Researcher: The target is an RWD domain-containing protein from Spodoptera: METDNLTKQDEEIEALSAIYGDDWAMESDKTRSYSIKILEKEYEVVLYVTMPEDYPSQSPPSYEFSAPWMDRKDKSELHQALDEIYLENIGECVVFQWVEKIREVLQTIKPKKRREVNERTKSKSPPTVSSDTSLKCSY

The starting binder is a nanobody, numbered sequentially along its chain: QVQLVESGGGLVQAGDSLRLSCAASGRTDSIFWMGWFRQAPGKERERVASIFLSSGSIDYADSVKGRFTISRDNAKRTLYLQMNTLKPEDTAVYYCAAVLRGLRAYWGQGTQVTVSS

Backbone model:
Amino acid sequence: METDNLTKQDEEIEALSAIYGDDWAMESDKTRSYSIKILEKEYEVVLYVTMPEDYPSQSPPSYEFSAPWMDRKDKSELHQALDEIYLENIGECVVFQWVEKIREVLQTIKPKKRREVNERTKSKSPPTVSSDTSLKCSY
Amino acid sequence: QVQLVESGGGLVQAGDSLRLSCAASGRTDSIFWMGWFRQAPGKERERVASIFLSSGSIDYADSVKGRFTISRDNAKRTLYLQMNTLKPEDTAVYYCAAVLRGLRAYWGQGTQVTVSS
């Protein structure tokens, strides 16, 4: 039998509120919608989540993020990274892991420098170390 | 289960220092975040200082930055808050909190800090 989704959501909300303090806000209690402001260096992303009744047992939260400075490719890669985190943690609370992934991305974004003399420039970069996925909401 | 026990509060004069301790016991090996909070009479509880245990990343509220220092003793599972240059505005009950794997939060009972002018 599934454990109470609302109880797990309330536990995650309490933990996120403690960890992120003033950067976490309730947007609507009725729809269980929240925002988390993520600032690294001078880059800011705001993550918006809505927790449906079947979260975490059967669905992820709905989410959007606001990062108007971020180009379309980076936004697409971030969407994919967040979706992959959910797929690796089906049945578990994932909002903390999403926030920490965004923080990791913001720490590694490089300023754009577009002067290339040679088409064969060393544009490849090795994979960066991913965030730890051991943090989960459920027991 | 985790228990958190704060100590070190008391009555002091403005300008004095205090060091708070928070001893964690029980199944502490899955704690990944700890923090200090305070609640003054008639105000909402606010975060004062926090630390992620694996990375060592530390954060302070603006009102205490430069005056308070969070630290820990991994061997004893103890969190500290060194409070220097105390002001009457720092008067509050101070709480220790810990967040574990599974994102469950635990709170201590609090310790009173009173700073008279």
């Amino acid at each position: 039998m599934e454990t109470d989704n609302l109880t797990k959501q309330d536990e995650e909300i309490e933990a996120l509120s403690a960890i992120y303090g003033d950067d976490w806000a309730m947007e609507s209690d009725k729809t269980r919608s929240y925002s988390i402001k993520i600032l690294e260096k001078e880059y800011e992303v705001v993550l918006y989540v809505t927790m449906p009744e079947d979260y975490p047992s059967q669905s992820p939260p709905s989410y959007e993020f606001s990062a108007p400075w971020m180009d379309r490719k980076d936004k697409s890669e971030l969407h994919q990274a967040l979706d992959e985190i959910y797929l690796e943690n089906i049945g578990e609370c994932v909002v903390f892991q999403w926030v920490e992934k965004i923080r990791e991305v913001l720490q590694t974004i490089k300023p754009k420098k577009r002067r290339e003399v040679n088409e064969r420039t060393k544009s490849k970069s090795p994979p960066t170390v991913s965030s730890d996925t051991s943090l989960k909401c459920s027991y | 289960q985790v228990q958190l026990v704060e100590s070190g509060g008391g009555l002091v004069q403005a300008g004095d220092s205090l060091r708070l301790s928070c001893a964690a016991s029980g199944r502490t090996d899955s704690i990944f975040w700890m923090g200090w909070f305070r609640q003054a009479p008639g105000k909402e509880r606010e975060r004062v200082a926090s630390i992620f245990l694996s990375s060592g990343s530390i954060d302070y509220a603006d009102s205490v930055k430069g005056r308070f220092t969070i630290s820990r003793d991994n061997a004893k599972r103890t969190l500290y808050l060194q409070m220097n240059t105390l002001k009457p505005e720092d008067t509050a009950v101070y709480y220790c909190a810990a967040v574990l794997r599974g994102l469950r939060a635990y709170w201590g009972q609090g310790t009173q800090v009173t700073v008279s002018s």

All structures and binding effects discussed here are computed, not measured.

What does G to S at binder position 102 do to binding?

Modeller: Nothing notable; predicted binding holds steady. Neither glycine nor serine at this CDR3 position keeps a steady contact with the target. The starting design remains the incumbent, the best so far, on which the next mutant is built.

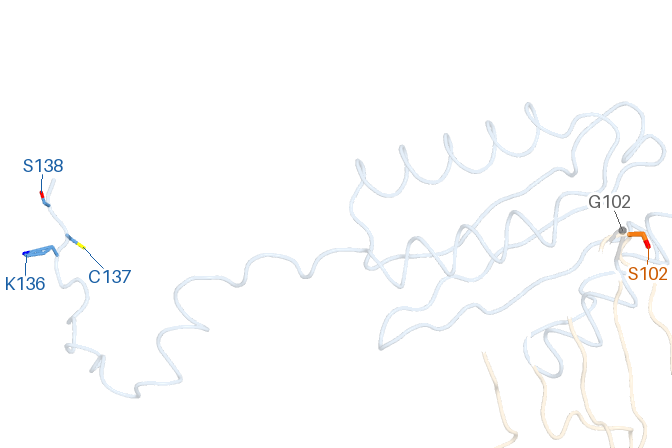
G to S at position 102, with the old residue gray, the new one orange, and target K136, C137 and S138 blue. Throughout, dashed lines are the polar contacts of just the one model drawn; some don't hold up in repeat predictions, and the text doesn't count them.

Researcher: Is binding worse or better with W to K at position 33?

Modeller: Far worse, by prediction. W33, in CDR1, lies against target A18 and I19, whereas the lysine mutant cannot be placed reliably on the target. A flexible, charged side chain is probably a poor replacement for a broad ring covering nonpolar helix residues. W33 stays.

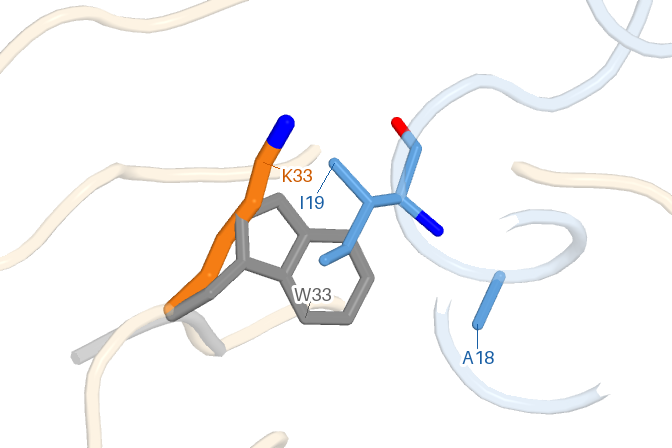
W to K at position 33, laid onto the earlier design's pose, with target A18 and I19.

Researcher: True or false: with R to Y at position 101 and G to D at position 102, the mutant binds less well than the incumbent.

Modeller: False; it is predicted to bind about as well. Neither position holds on to the target before or after, which may be why the shift in charge matters so little. Neither substitution is kept.

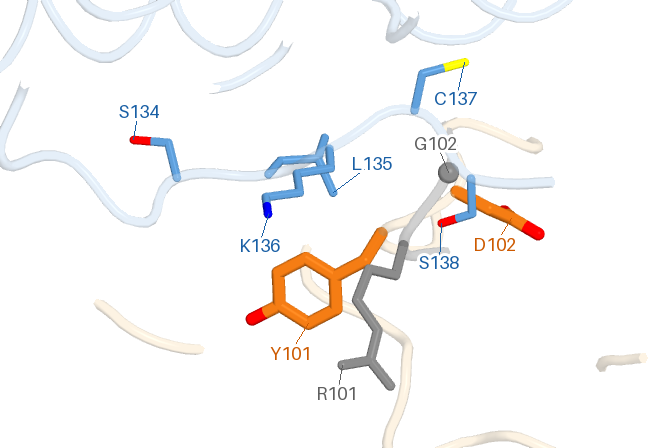
R to Y at position 101 and G to D at position 102, with target S134 through S138.

Researcher: What does A to T at position 105 do?

Modeller: It greatly strengthens predicted binding, and this mutant becomes the incumbent. Both alanine and threonine at this CDR3 position rest against target E14, so no new partner explains the gain. Threonine adds a methyl and a hydroxyl, and may fill the space beside the helix more snugly.

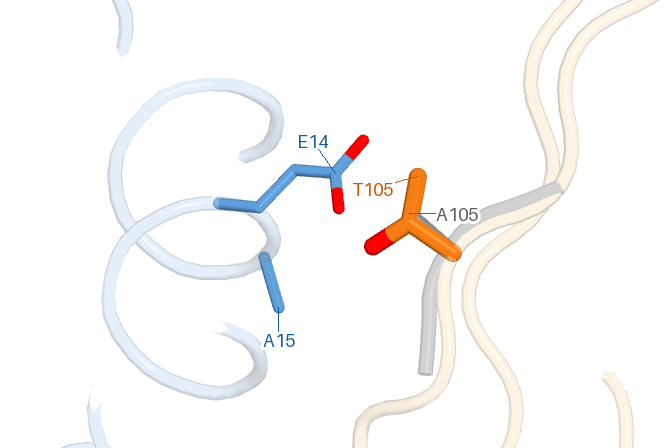
A to T at position 105, with target E14 and A15.

Researcher: Is binding worse or better with S to R at position 57?

Modeller: Better, as modelled. S57, in CDR2, has no lasting contact, but the longer arginine forms a salt bridge with target E100 and lies against target R103. The bridge and packing plausibly outweigh the cost of bringing two positive charges together, as well as binder L103 losing touch with target F96. R57 is carried forward.

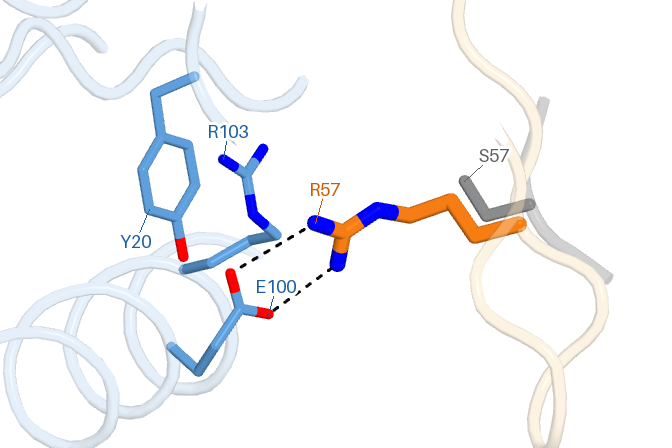
S to R at position 57, with target Y20, E100 and R103.

Researcher: True or false: G to S at position 102, made on this incumbent, weakens binding.

Modeller: False; computed binding is about the same. Glycine has no steady partner, and serine only grazes target K136 and S138, apparently too lightly to matter. G102 stays.

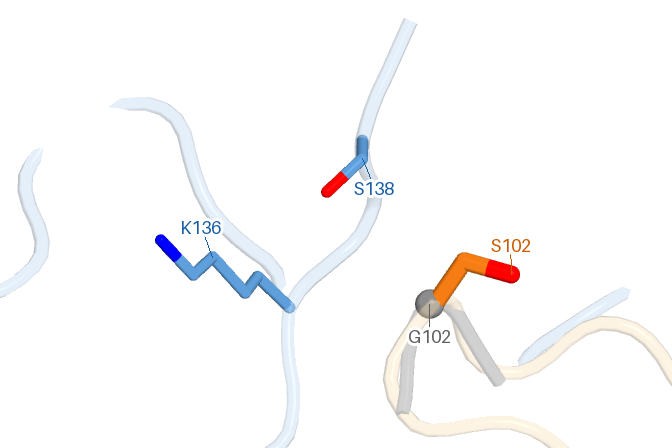
G to S at position 102, with target K136 and S138.

Researcher: What does T to S at position 105 do to binding?

Modeller: It weakens predicted binding. Threonine packs against target E14, while serine hydrogen-bonds to it. Serine keeps the hydroxyl but lacks the methyl, so threonine's advantage over both serine and alanine probably lies in its shape. A hydrogen bond need not repay lost packing, since it competes with water. T105 stays.

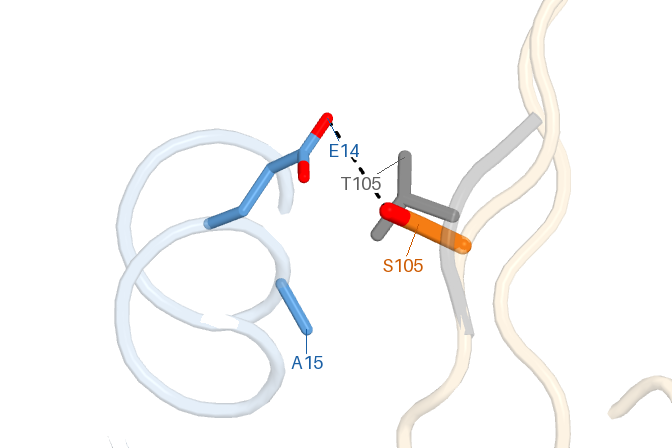
T to S at position 105, with target E14 and A15.

Researcher: Is binding worse or better with F to T at position 32 and R to L at position 104?

Modeller: Far worse in the prediction, so both are dropped. F32, in CDR1, covers target I19 and F96, while threonine finds no steady partner. R104, in CDR3, has a salt bridge to target E11, which leucine touches but cannot match in charge. The binder shifts, bringing its F52 against target E100 and its L103 against target F96. Either substitution could be costly, and this mutant does not separate them.

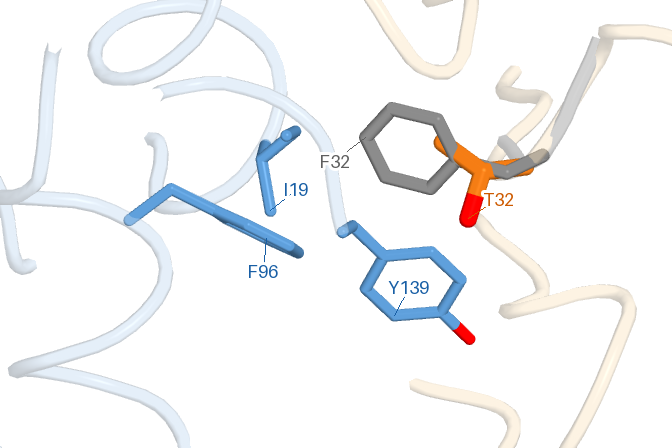
F to T at position 32, with target I19, F96 and Y139.

Researcher: True or false: with F to L at position 32 alone, the mutant no longer binds as well as the incumbent.

Modeller: True; it is predicted to bind far less well. Leucine keeps the contact with target F96 but loses target I19. The pose shifts, and again binder F52 meets target E100 and binder L103 meets target F96. Being nonpolar seems insufficient here without the ring's reach, and the incumbent stands.

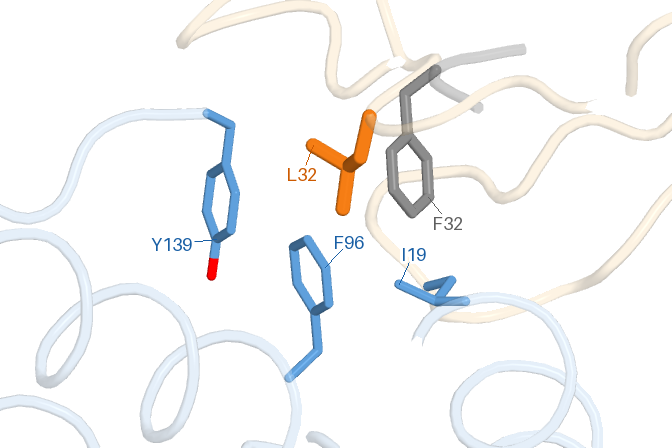
F to L at position 32, with target I19, F96 and Y139.

Researcher: What does F to M at position 52 do?

Modeller: Nothing notable; modelled binding holds steady. F52, in CDR2, touches target I19 and F96, and methionine retains only F96. A flexible nonpolar chain apparently suffices, perhaps because other binder residues still cover I19. F52 is retained.

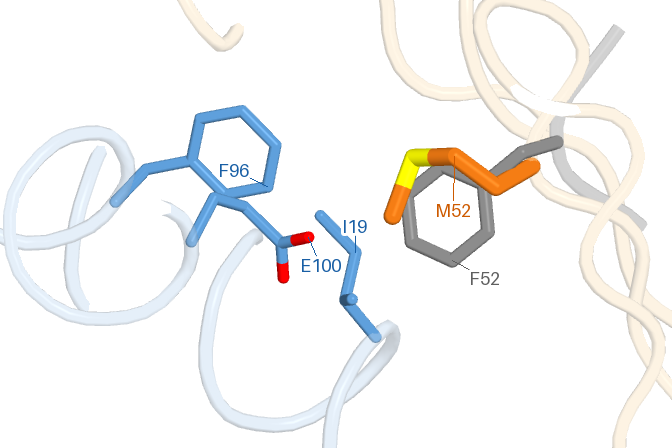
F to M at position 52, with target I19, F96 and E100.

Researcher: Is binding worse or better with F to Y at position 32 and L to V at position 103?

Modeller: It is predicted to be far worse. In the incumbent, F32 sits on target I19 and F96, and L103 on target E12 and A15. The mutant has no trustworthy placement, so its contacts cannot explain the drop. Tyrosine might push a hydroxyl into a nonpolar patch, or valine might be too short. Neither is kept.

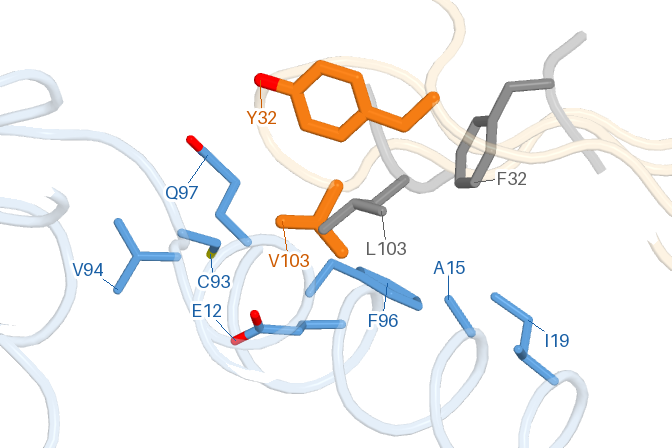
F to Y at position 32 and L to V at position 103, with target E12, A15, I19 and F96.

Researcher: True or false: R to M at position 57 leaves the mutant binding less well than the incumbent.

Modeller: True, according to the prediction. Methionine keeps neither the salt bridge to target E100 nor the packing against target R103, although binder L103 regains target F96. With serine also inferior, this suggests that the position benefits from length and positive charge together. R57 stays.

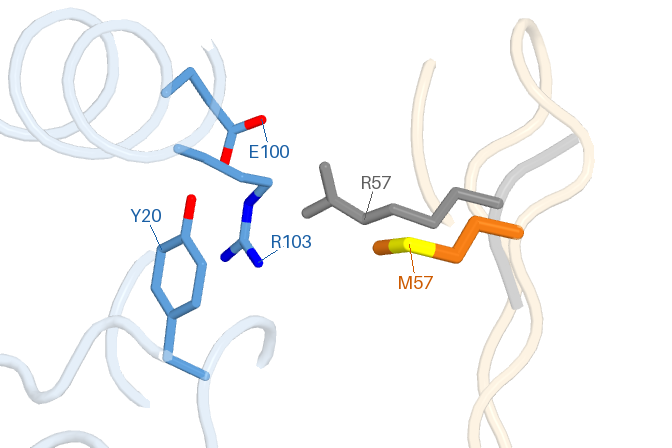
R to M at position 57, with target Y20, E100 and R103.

Researcher: What does T to I at position 105 do to binding?

Modeller: It sharply weakens predicted binding. Isoleucine touches target A15 as well as E14, the pose shifts, and binder L103 picks up target F96. More contact need not mean a better fit: isoleucine is branched like threonine but larger and without a hydroxyl, and it may crowd the helix. T105 stays.

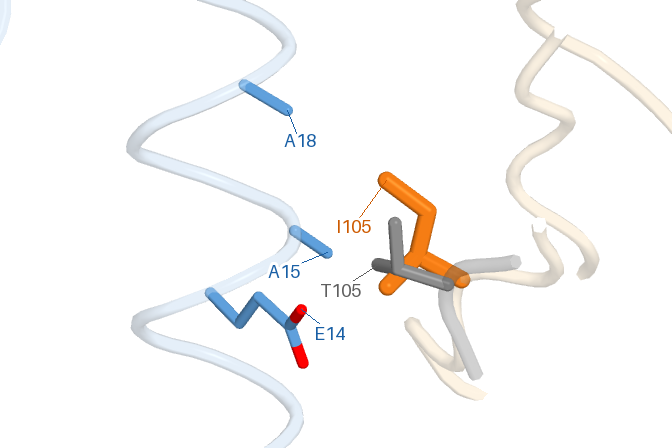
T to I at position 105, with target E14, A15 and A18.

Researcher: Is binding worse or better with F to L at position 32 and L to M at position 103?

Modeller: Better, as computed, and this mutant becomes the incumbent. L32 keeps target F96 and gives up I19, while M103 keeps target E12 and A15 and adds F96. The pose shifts, and binder F52 gains target E100.

L32 alone is far worse on the same background, so methionine makes the difference when L32 is present. The contacts don't show why, since L103 also reaches target F96 in that single mutant. Perhaps unbranched methionine fits the shifted interface more comfortably. Its effect alongside F32 is unknown.

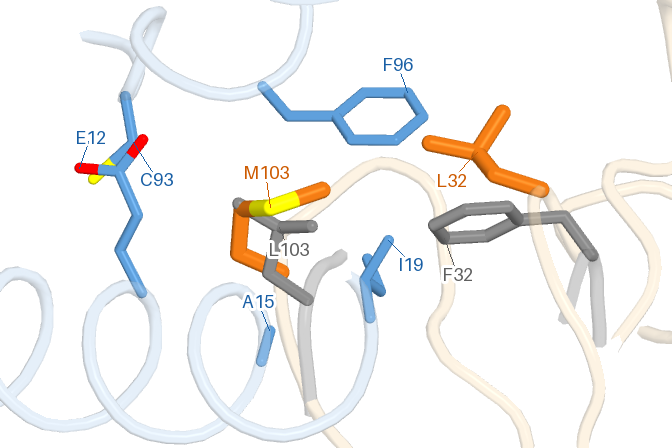
F to L at position 32 and L to M at position 103, with target E12, A15, I19 and F96.

Researcher: True or false: with M to Q at position 103 and R to N at position 104, binding falls below the incumbent's.

Modeller: True; predicted binding falls a long way. Q103 keeps target E12 and F96 but trades A15 for C93 and V94. N104 merely brushes target E11, without arginine's salt bridge. Binder L32 and W33 gain target Q97 and F96 respectively, while binder W33, F52 and V99 lose target A18, I19 and A15 respectively. Lost nonpolar packing and lost charge pairing may both contribute, so neither substitution can be singled out. Both are dropped.

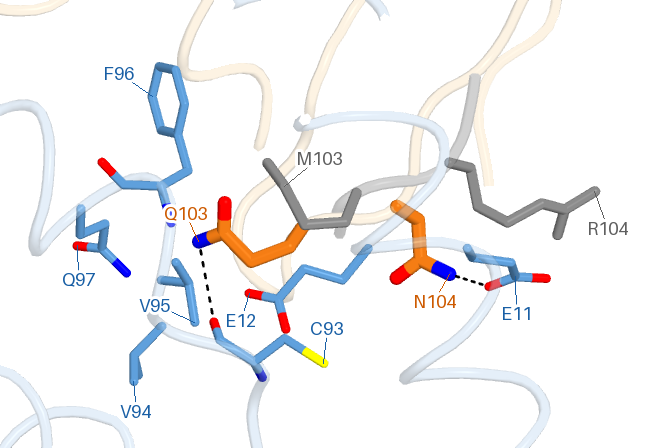
M to Q at position 103 and R to N at position 104, with target E11, E12, C93, V94 and F96.

Researcher: Which design comes out best overall?

Modeller: The one carrying L32, R57, M103 and T105. Its interface is modelled with confidence, and it is predicted to bind far better than the start: QVQLVESGGGLVQAGDSLRLSCAASGRTDSILWMGWFRQAPGKERERVASIFLSSGRIDYADSVKGRFTISRDNAKRTLYLQMNTLKPEDTAVYYCAAVLRGMRTYWGQGTQVTVSS

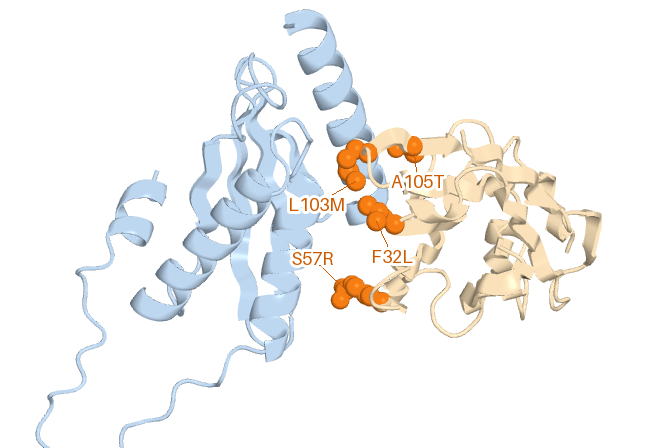
The whole final complex, with the target pale blue, the binder pale orange, and side chains that differ from the start as orange spheres.

Researcher: What does this target want from a binder?

Modeller: The predictions favor nonpolar cover over target A15, A18, I19 and F96, supplied by binder L32, W33, F37, F52, V99 and M103. They favor tryptophan at 33, accept phenylalanine or methionine at 52, and support leucine at 32 only with methionine at 103.

Around that patch, they favor threonine's intermediate size at 105, against target E14, and arginine at 57. In the best design, R57 pairs with target E40 instead of E100 and still lies against target R103. Binder R104 pairs with target E11. From the framework, W107 hydrogen-bonds to target E14 and R47 to the backbone of target I19, though no mutant tests either.

The substitutions tried at binder 101 and 102 make little difference. The predictions argue against lysine at 33, methionine at 57, and serine or isoleucine at 105. They also disfavor threonine or tyrosine at 32, valine or glutamine at 103, and giving up R104, though that evidence comes only from paired substitutions.